Antibody variants against ribosomal protein bS6

The target is bS6, a protein of the small ribosomal subunit, from Chloroflexota. Its binding site combines a β-sheet face bearing hydrophobic side chains with a neighbouring loop, and it is rich in arginine.

Target sequence: MRSYELVFILQPELDDTAVEGLVEKVKGWITEAGGTVSKIDRWGKRRLAYPINKRREGQYILFDMNMPPAFSNELERNLRFQEQVMRFLIVNRD

Starting antibody Fv: VH: QVQLVQSGAEVKKPGASVKVSCKAFGYTLTSKVAHWVRQAPGQGLEWVGWIDLDDGETNYAQKFQGRVTMTRDTSISTAYMELSRLRSDDTAVYYCARPIDDIVSRLIWGQGTMVTVSS VL: DIQMTQSPSSVSASVGDRVTIACRASESVLVLLNWYQQRPGKAPQLLIYAARKLESGVPSRFSGSGSGTDFTLTINSLQPEDFATYYCQQHVSSPLTFGGGTKLEIK

Co-folded model of the target and the binder:
Amino acid sequence: MRSYELVFILQPELDDTAVEGLVEKVKGWITEAGGTVSKIDRWGKRRLAYPINKRREGQYILFDMNMPPAFSNELERNLRFQEQVMRFLIVNRD
Amino acid sequence: QVQLVQSGAEVKKPGASVKVSCKAFGYTLTSKVAHWVRQAPGQGLEWVGWIDLDDGETNYAQKFQGRVTMTRDTSISTAYMELSRLRSDDTAVYYCARPIDDIVSRLIWGQGTMVTVSS
Amino acid sequence: DIQMTQSPSSVSASVGDRVTIACRASESVLVLLNWYQQRPGKAPQLLIYAARKLESGVPSRFSGSGSGTDFTLTINSLQPEDFATYYCQQHVSSPLTFGGGTKLEIK
Repeated sequence: MRSYELVFILQPELDDTAVEGLVEKVKGWITEAGGTVSKIDRWGKRRLAYPINKRREGQYILFDMNMPPAFSNELERNLRFQEQVMRFLIVNRD
Repeated sequence: QVQLVQSGAEVKKPGASVKVSCKAFGYTLTSKVAHWVRQAPGQGLEWVGWIDLDDGETNYAQKFQGRVTMTRDTSISTAYMELSRLRSDDTAVYYCARPIDDIVSRLIWGQGTMVTVSS
Repeated sequence: DIQMTQSPSSVSASVGDRVTIACRASESVLVLLNWYQQRPGKAPQLLIYAARKLESGVPSRFSGSGSGTDFTLTINSLQPEDFATYYCQQHVSSPLTFGGGTKLEIK
């Protein structure tokens, strides 16, 4: 198990129900891999530094989590397949 | 590999305009944004703005509103930045920079264009 | 606008030294922070992205740390080619903002 931070940015047009559904989906992937999500920080809708897929805003979510290092590639793959996820970063905390 | 090649150095008088070009060579970048950043001699980096190369939408730093115009010509993979009503404190190297993709924001930079404004 | 403050503005060091450069944001930038190296007369080059990830080809003596508002670039065992100016840069929101730079000079 290692500690990670995950930042992911969701489409700005998602309503609160859709946002929470996706947050629980991503959390579920991590917990099914034997990890835990210790903190979920919802920054809300924010203006992007530059447009992504013609969108000028995005909804920012931060996870503090731990998971097996071997799972990190699968998590990235799963996030890339989610149409509603415009951008993400997975970073080791140490 | 992708390279950004900028137009050559310019010497201008106060009150003139300058137009700098930035042409992309190599692989097609998935990100469709070009940033412009300048650096006065001995100074730090200063963001000028960005242009969306698909539709031409722009966003300029407040300091440059009304003096900067960014355009593009997608047929030749080229972005442009024009700065008008030049003053001596506009003397700087002007860089274009582009994200490689939208997933991880990593910028590649052009070689820079020196613009000197002197009377 | 998010203000980025670097310290120190300059540092003198010898080959083999360990150097630490700090960057502070006026509000949280999460891990959306890059470090650039600029050698004299050259364009900036990316060293570290996502606060902690080394760009391909960057020597392992470089490392980044931090999240939120406080970030650090560390260079272990300085080499002659490391004498340059270093910039942090946030990309959480427009406008993109850079730290004021840290010039690393030979002692």

The structures and binding effects described here come from computation, and none has been measured. Binder residues carry H: for the heavy chain or L: for the light chain, while target residues have no prefix. Numbering runs sequentially along each chain rather than following an antibody scheme.

At the start, the heavy chain surrounds the target loop from Tyr50 to Arg56 and reaches Arg87 and Phe88. The light chain covers Val7, Trp43, Tyr60, Leu89 and Val91 on the sheet. Each variant is made from, and compared with, the baseline, meaning the best design so far.

Variant 1. What happens with two larger hydrophobic side chains, L:Ala50Leu/L:His91Phe? Prediction: Computed binding goes down, and the starting design remains the baseline. L:Leu50 still lies against Leu89. In CDR-L3, L:Phe91 touches Arg87 but cannot make the histidine's side-chain hydrogen bond. CDR-H3 also loses packing with Phe88 and Leu89, and L:Arg52 loses its salt bridge to Glu5, so the extra bulk may disturb the surrounding fit.

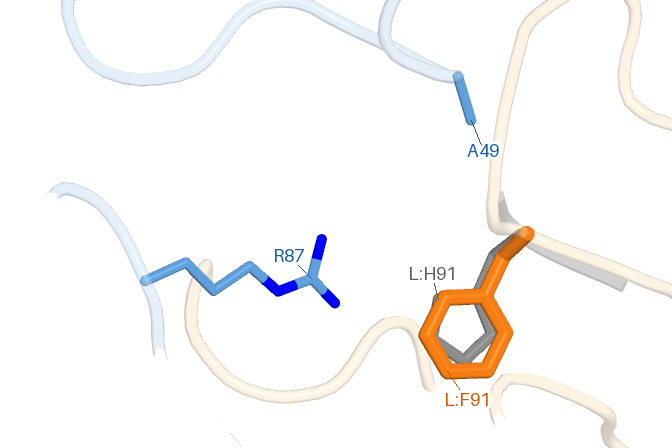
L:His91Phe is shown near Ala49 and Arg87, with the old side chain gray, the new one orange and target residues blue. Here and below, any dashes link polar atoms that lie close in one sampled model; the discussion ignores those that don't recur across predictions.

Variant 2. How does H:Ser31Arg/H:Val33Ile/L:Ser28Thr compare? Prediction: It ranks lower and is set aside. H:Ile33 and L:Thr28 preserve contacts with Tyr50 and Trp43, respectively. H:Arg31 rests on Tyr50, which the serine only grazes, but brings a positive charge close to Arg87. That repulsion may outweigh a new salt bridge between H:Asp102 and Arg87.

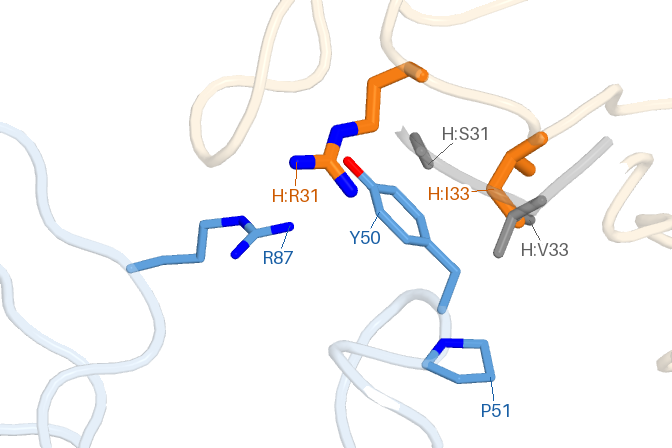
H:Val33Ile and H:Ser31Arg are shown with Tyr50, Pro51 and Arg87.

Variant 3. What follows from H:Glu57Asp/H:Ile103Asn/H:Val104Thr? Prediction: Predicted affinity is far higher, and this becomes the baseline. In CDR-H3, H:Asn103 keeps the backbone hydrogen bond to Arg87 and the packing with Phe88, while its amide adds a hydrogen bond to the Phe88 backbone. H:Thr104 eases away from Leu89. The shorter H:Asp57 retains the salt bridge to Arg56, which now also bonds to the H:Thr58 backbone. These polar additions plausibly help, though no substitution is tested alone.

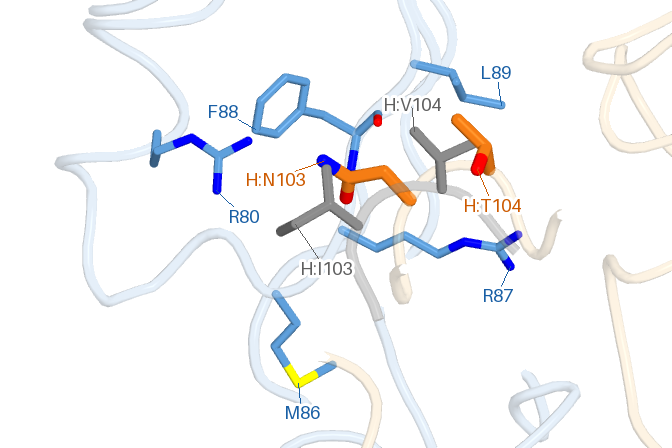
H:Ile103Asn and H:Val104Thr are shown with Arg87, Phe88 and Leu89.

Variant 4. Where does H:Asp102Val/L:Lys53Met/L:Val92Asn rank? Prediction: It ranks lower, so the baseline stands. L:Lys53 bonds to the Ile90 backbone and lies along Val91, whereas methionine, lacking the amino group, finds no lasting contact. L:Asn92 keeps the backbone bond to Tyr60 but loses the valine's packing there. H:Val102 retains its backbone bonds and trades packing with Tyr50 for Arg87. The light-chain losses seem the likelier cause.

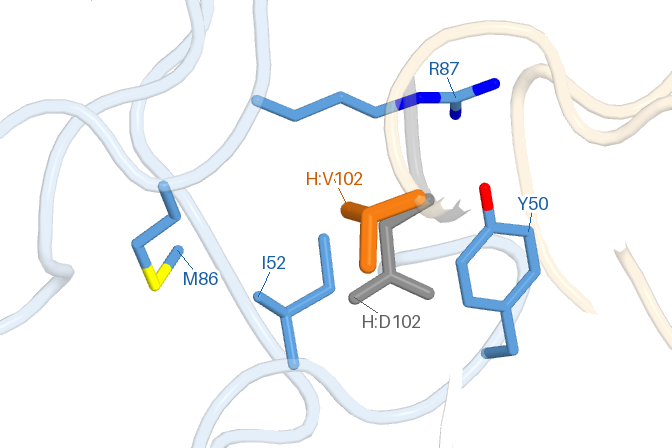
H:Asp102Val is shown with Tyr50, Ile52 and Arg87.

Variant 5. What does H:Asn103Ile/L:Ser93Glu do? Prediction: Computed binding goes down, and neither substitution is kept. Returning to H:Ile103 removes both the hydrogen bond and the packing with Phe88. L:Glu93 exchanges the serine's bond to the Arg47 backbone for a salt bridge with Arg46. The new charge pair apparently does not make up for the lost bonds to the target's main chain.

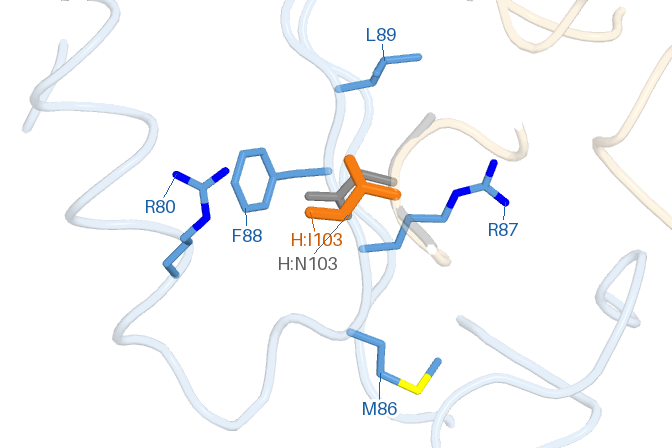
H:Asn103Ile is shown with Arg87, Phe88 and Leu89.

Variant 6. How does L:Ser28Gly/L:Val92Ile fare? Prediction: Its rank is about the same, and the baseline is retained. Glycine gives up most of the serine's contact with Trp43. The longer L:Ile92 reaches that ring while preserving the valine's interactions with Tyr60, so loss and gain may cancel.

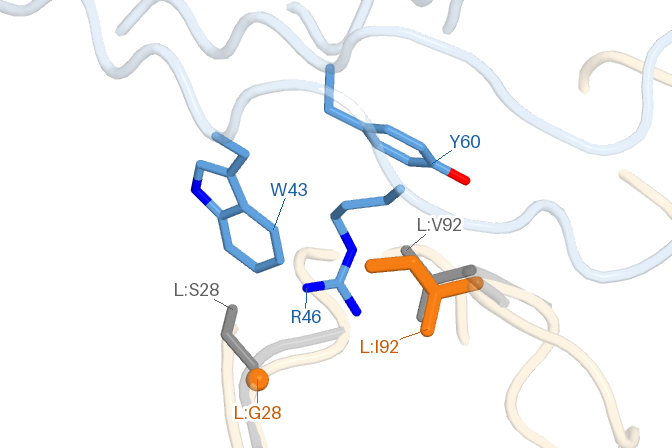
L:Val92Ile and L:Ser28Gly are shown with Trp43, Arg46 and Tyr60.

Variant 7. What is the effect of H:Asn103Met/H:Ser105Gln? Prediction: Predicted affinity is essentially unchanged, and the pair is not adopted. H:Met103 loses the hydrogen bonds to Arg87 and Phe88 but spreads across Val7, Ile9, Arg87, Phe88 and Leu89. H:Gln105 sits against Tyr50 as the serine does. Broader hydrophobic contact may compensate here for the missing polar bonds.

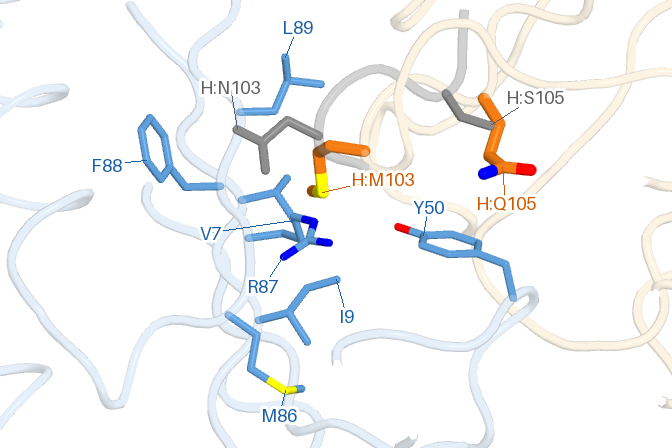
H:Asn103Met and H:Ser105Gln are shown with Val7, Ile9, Tyr50 and Arg87 through Leu89.

Variant 8. How does binding respond to H:Asp102Val/L:Leu30Ile? Prediction: Computed binding goes up, and both substitutions enter the baseline. In CDR-L1, L:Ile30 keeps Val7 and Trp43 and adds Leu62, suggesting that its branching suits this hydrophobic patch. H:Val102 holds the backbone bonds to Tyr50 and Arg87 and nestles against Ile52 and Arg87. Nearby, L:Ser94 gains bonds to the Leu48 and Ala49 backbones. Since H:Val102 also appears in the lower-ranked variant 4, its own contribution is uncertain.

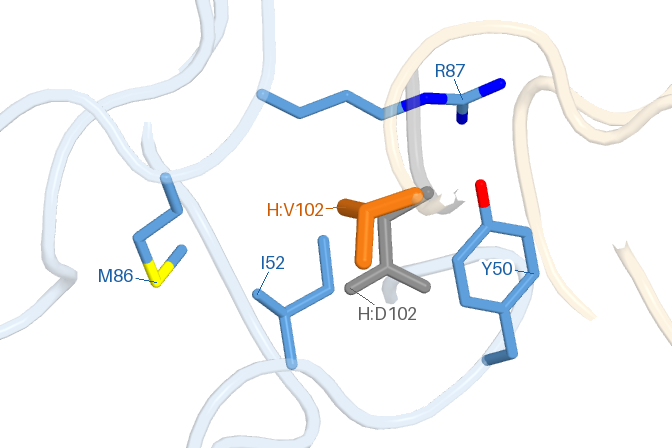
H:Asp102Val is shown among Tyr50, Ile52, Met86 and Arg87.

Variant 9. What comes of H:Asp101Tyr/L:Ser93Met? Prediction: The variant ranks far lower and is dropped. L:Met93 touches Arg47 but lacks the hydroxyl that bonds to its backbone. H:Asp101 only brushes Tyr50, and the tyrosine replacing it has no consistent partner. Its neighbour H:Val102, however, loses its backbone bonds to Tyr50 and Arg87 and its contact with Ile52. The aspartate may therefore help shape CDR-H3.

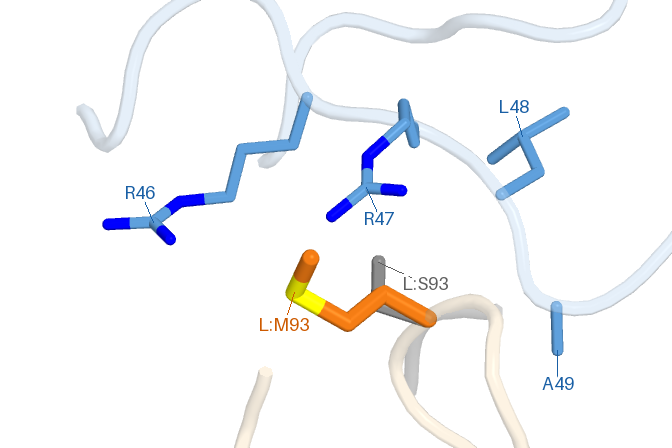
L:Ser93Met is shown beside Arg46, Arg47, Leu48 and Ala49.

Variant 10. Where does L:Lys53Met/L:Val92Asn/L:Ser94Asn stand? Prediction: Predicted affinity is lower, leaving the baseline in place. As in variant 4, L:Met53 lets go of Ile90 and Val91, and L:Asn92 no longer packs against Tyr60. L:Asn94 preserves its main-chain bonds but loses those that the serine hydroxyl makes to Leu48 and Ala49. The repeated result casts suspicion on the shared pair without separating its members.

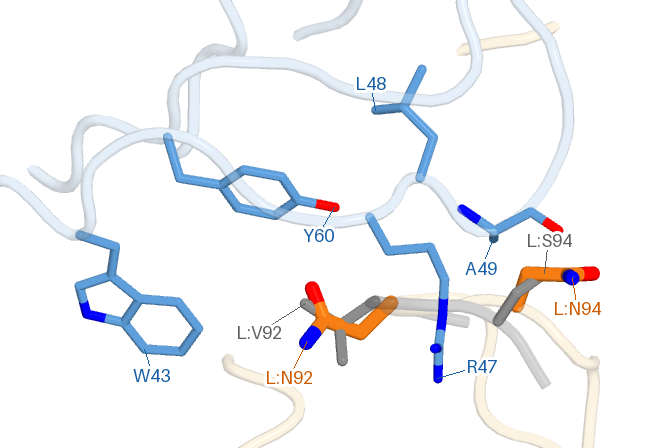
L:Ser94Asn and L:Val92Asn are shown with Trp43, Arg47 through Ala49, and Tyr60.

Variant 11. What happens with L:Ser93Met/L:Ser94Ile in CDR-L3? Prediction: Computed binding goes down, so both serines stay. The hydrogen bonds from these positions to Arg47, Leu48 and Ala49 disappear. L:Ile94 leans on Arg47 and Ala49, while L:Met93 makes only glancing contact. This stretch of target backbone seems better served by small hydrogen-bonding side chains than by hydrophobic bulk.

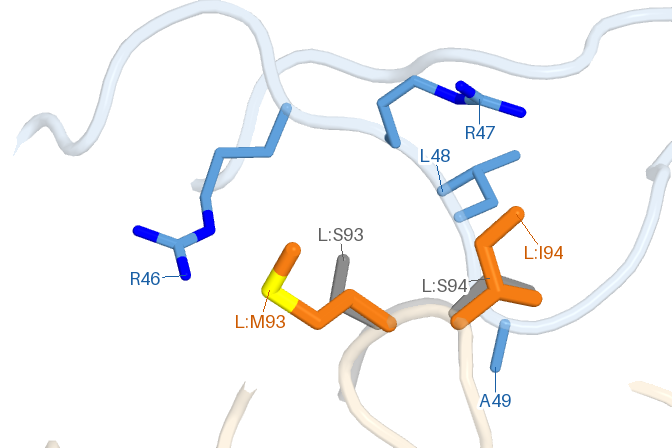
L:Ser94Ile and L:Ser93Met are shown with Arg46 through Ala49.

Variant 12. How does H:Asn103Met/L:Pro95Tyr compare? Prediction: It ranks far lower and is not carried forward. H:Met103 loses the bond to the Phe88 backbone and packs only with Arg87 and Phe88, without the wider reach seen in variant 7. Neither L:Pro95 nor its replacement has much target contact, so direct contacts hardly explain so large a drop. Removing the proline may reshape CDR-L3, consistent with L:His91 losing its backbone bond to Arg87.

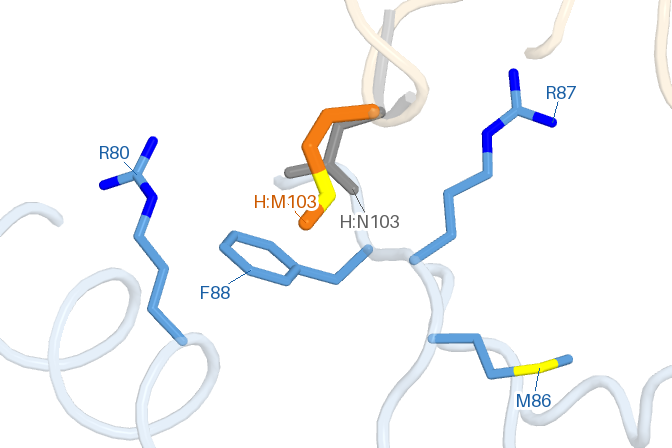
H:Asn103Met is shown with Arg80, Met86, Arg87 and Phe88.

Variant 13. What do the aromatic substitutions L:Ile30Tyr/L:His91Phe bring? Prediction: Computed binding stays about level, and the baseline is unchanged. L:Tyr30 covers the isoleucine's patch, touches Glu5, and adds hydrogen bonds to Asp64 and the Phe63 backbone. L:Phe91 forfeits hydrogen bonding to Arg87, as in variant 1. A gain at one position may mask a loss at the other.

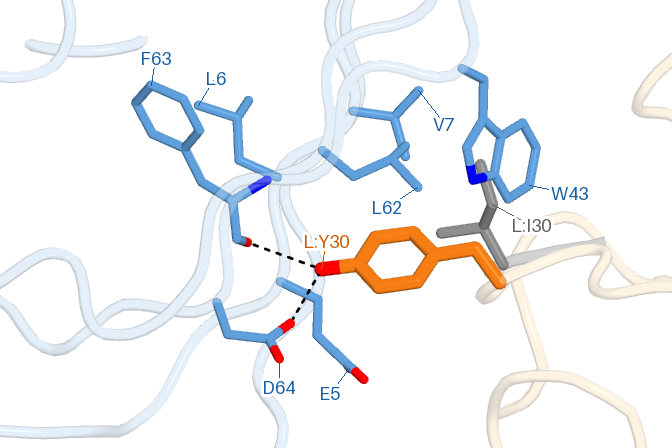
L:Ile30Tyr is shown with Glu5, Val7, Trp43 and Leu62 through Asp64.

Variant 14. What results from H:Asp55Asn/L:Val31Leu/L:Val92Asp? Prediction: Predicted affinity is far lower, and all three are discarded. H:Asn55 loosens the contact with Lys54, while L:Leu31 keeps Val91 and adds Glu5. L:Asp92 gives up packing with Tyr60 but gains a backbone bond with Ala49 and a salt bridge to Arg46. Meanwhile, L:Glu27 loses its own bridge to Arg46, and the bonds from L:Ser67 to Glu5 and L:Ser93 to Arg47 vanish. The new contacts may displace more useful ones.

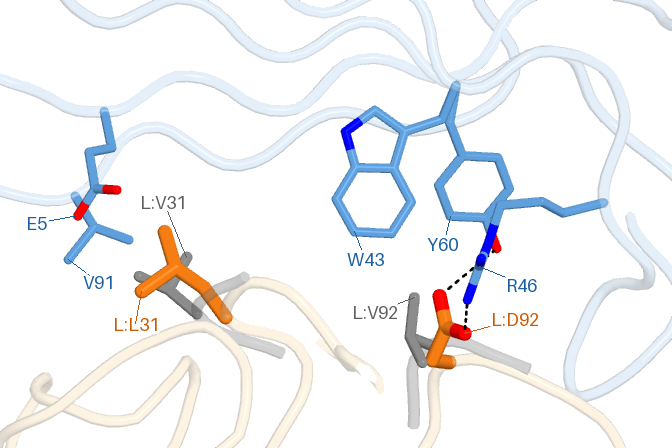
L:Val92Asp and L:Val31Leu are shown with Glu5, Arg46, Tyr60 and Val91.

Variant 15. How do the smaller residues of H:Ser105Gly/L:Arg52Asn fare? Prediction: The variant ranks higher and becomes the baseline. H:Gly105 keeps only faint contact with Tyr50. L:Asn52 preserves the bond to the Asn92 backbone but sheds the arginine's salt bridge to Glu5 and its contact with Arg93, which now bonds to the L:Gly66 backbone. The contacts do not clearly explain the gain, although removing a positive charge beside Arg93 may help.

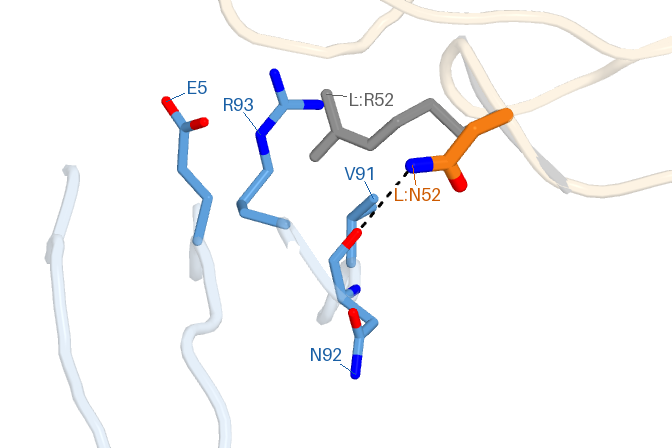
L:Arg52Asn is shown with Glu5, Val91, Asn92 and Arg93.

Variant 16. What is the effect of L:Glu27Gln/L:Ile30Asn? Prediction: Predicted affinity is about the same, and the baseline holds. L:Gln27 replaces the salt bridge to Arg46 with a hydrogen bond. L:Asn30 still fits against Val7, Trp43 and Leu62, and its amide bonds to Glu5, which may offset the cost of placing a polar group on that patch.

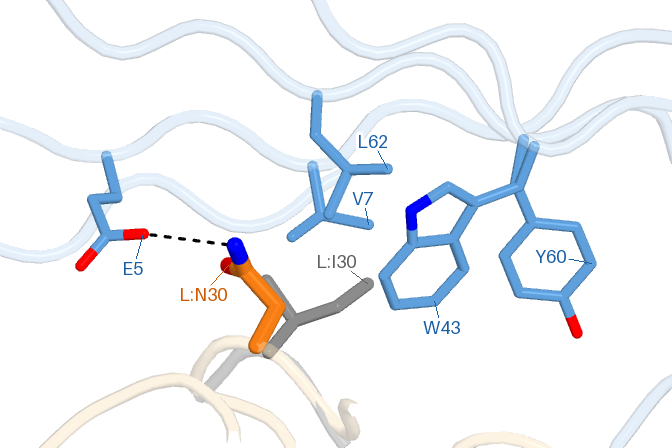
L:Ile30Asn is shown with Glu5, Val7, Trp43 and Leu62.

The best design overall is variant 15, which ranks far higher than the start and has a confidently predicted interface. It carries H:Glu57Asp/H:Asp102Val/H:Ile103Asn/H:Val104Thr/H:Ser105Gly and L:Leu30Ile/L:Arg52Asn.

Final sequence: VH: QVQLVQSGAEVKKPGASVKVSCKAFGYTLTSKVAHWVRQAPGQGLEWVGWIDLDDGDTNYAQKFQGRVTMTRDTSISTAYMELSRLRSDDTAVYYCARPIDVNTGRLIWGQGTMVTVSS VL: DIQMTQSPSSVSASVGDRVTIACRASESVIVLLNWYQQRPGKAPQLLIYAANKLESGVPSRFSGSGSGTDFTLTINSLQPEDFATYYCQQHVSSPLTFGGGTKLEIK

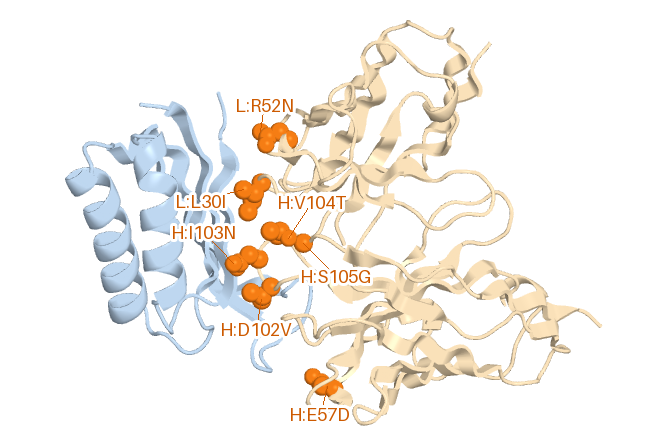
The final complex is shown with the target pale blue, the binder pale orange and side chains that differ from the start as orange spheres.

What does this target want from a binder? Because every variant combines substitutions, preferences at single positions are inferences. The predictions chiefly favor polar side chains that reach the target's backbone: H:Asn103 at Phe88, L:Lys53 at Ile90, L:Asn52 at Asn92, and L:Ser93 and L:Ser94 at Arg47 and Leu48. They also favor hydrogen bonding to Arg87, supplied by L:His91 and the CDR-H3 backbone.

Around these bonds, the predictions favor compact hydrophobic residues: L:Ile30 on Val7, Trp43 and Leu62, L:Val92 on Tyr60, and H:Val102 on Ile52. L:Ile92 appears tolerated, as do L:Tyr30 and L:Asn30, which keep the packing and find polar partners. In the best model, H:Val33, H:His35 and H:Trp50 enclose Tyr50, while the acidic H:Asp57, L:Glu27 and L:Asp1 pair with Arg56, Arg46 and Arg47.

The predictions disfavor added positive charge near Arg87, polar replacements for L:Val92, methionine in place of L:Lys53, and larger residues in place of the CDR-L3 serines. They also argue against tyrosine at H:Asp101 or L:Pro95, positions that scarcely meet the target but may hold the binding loops in shape.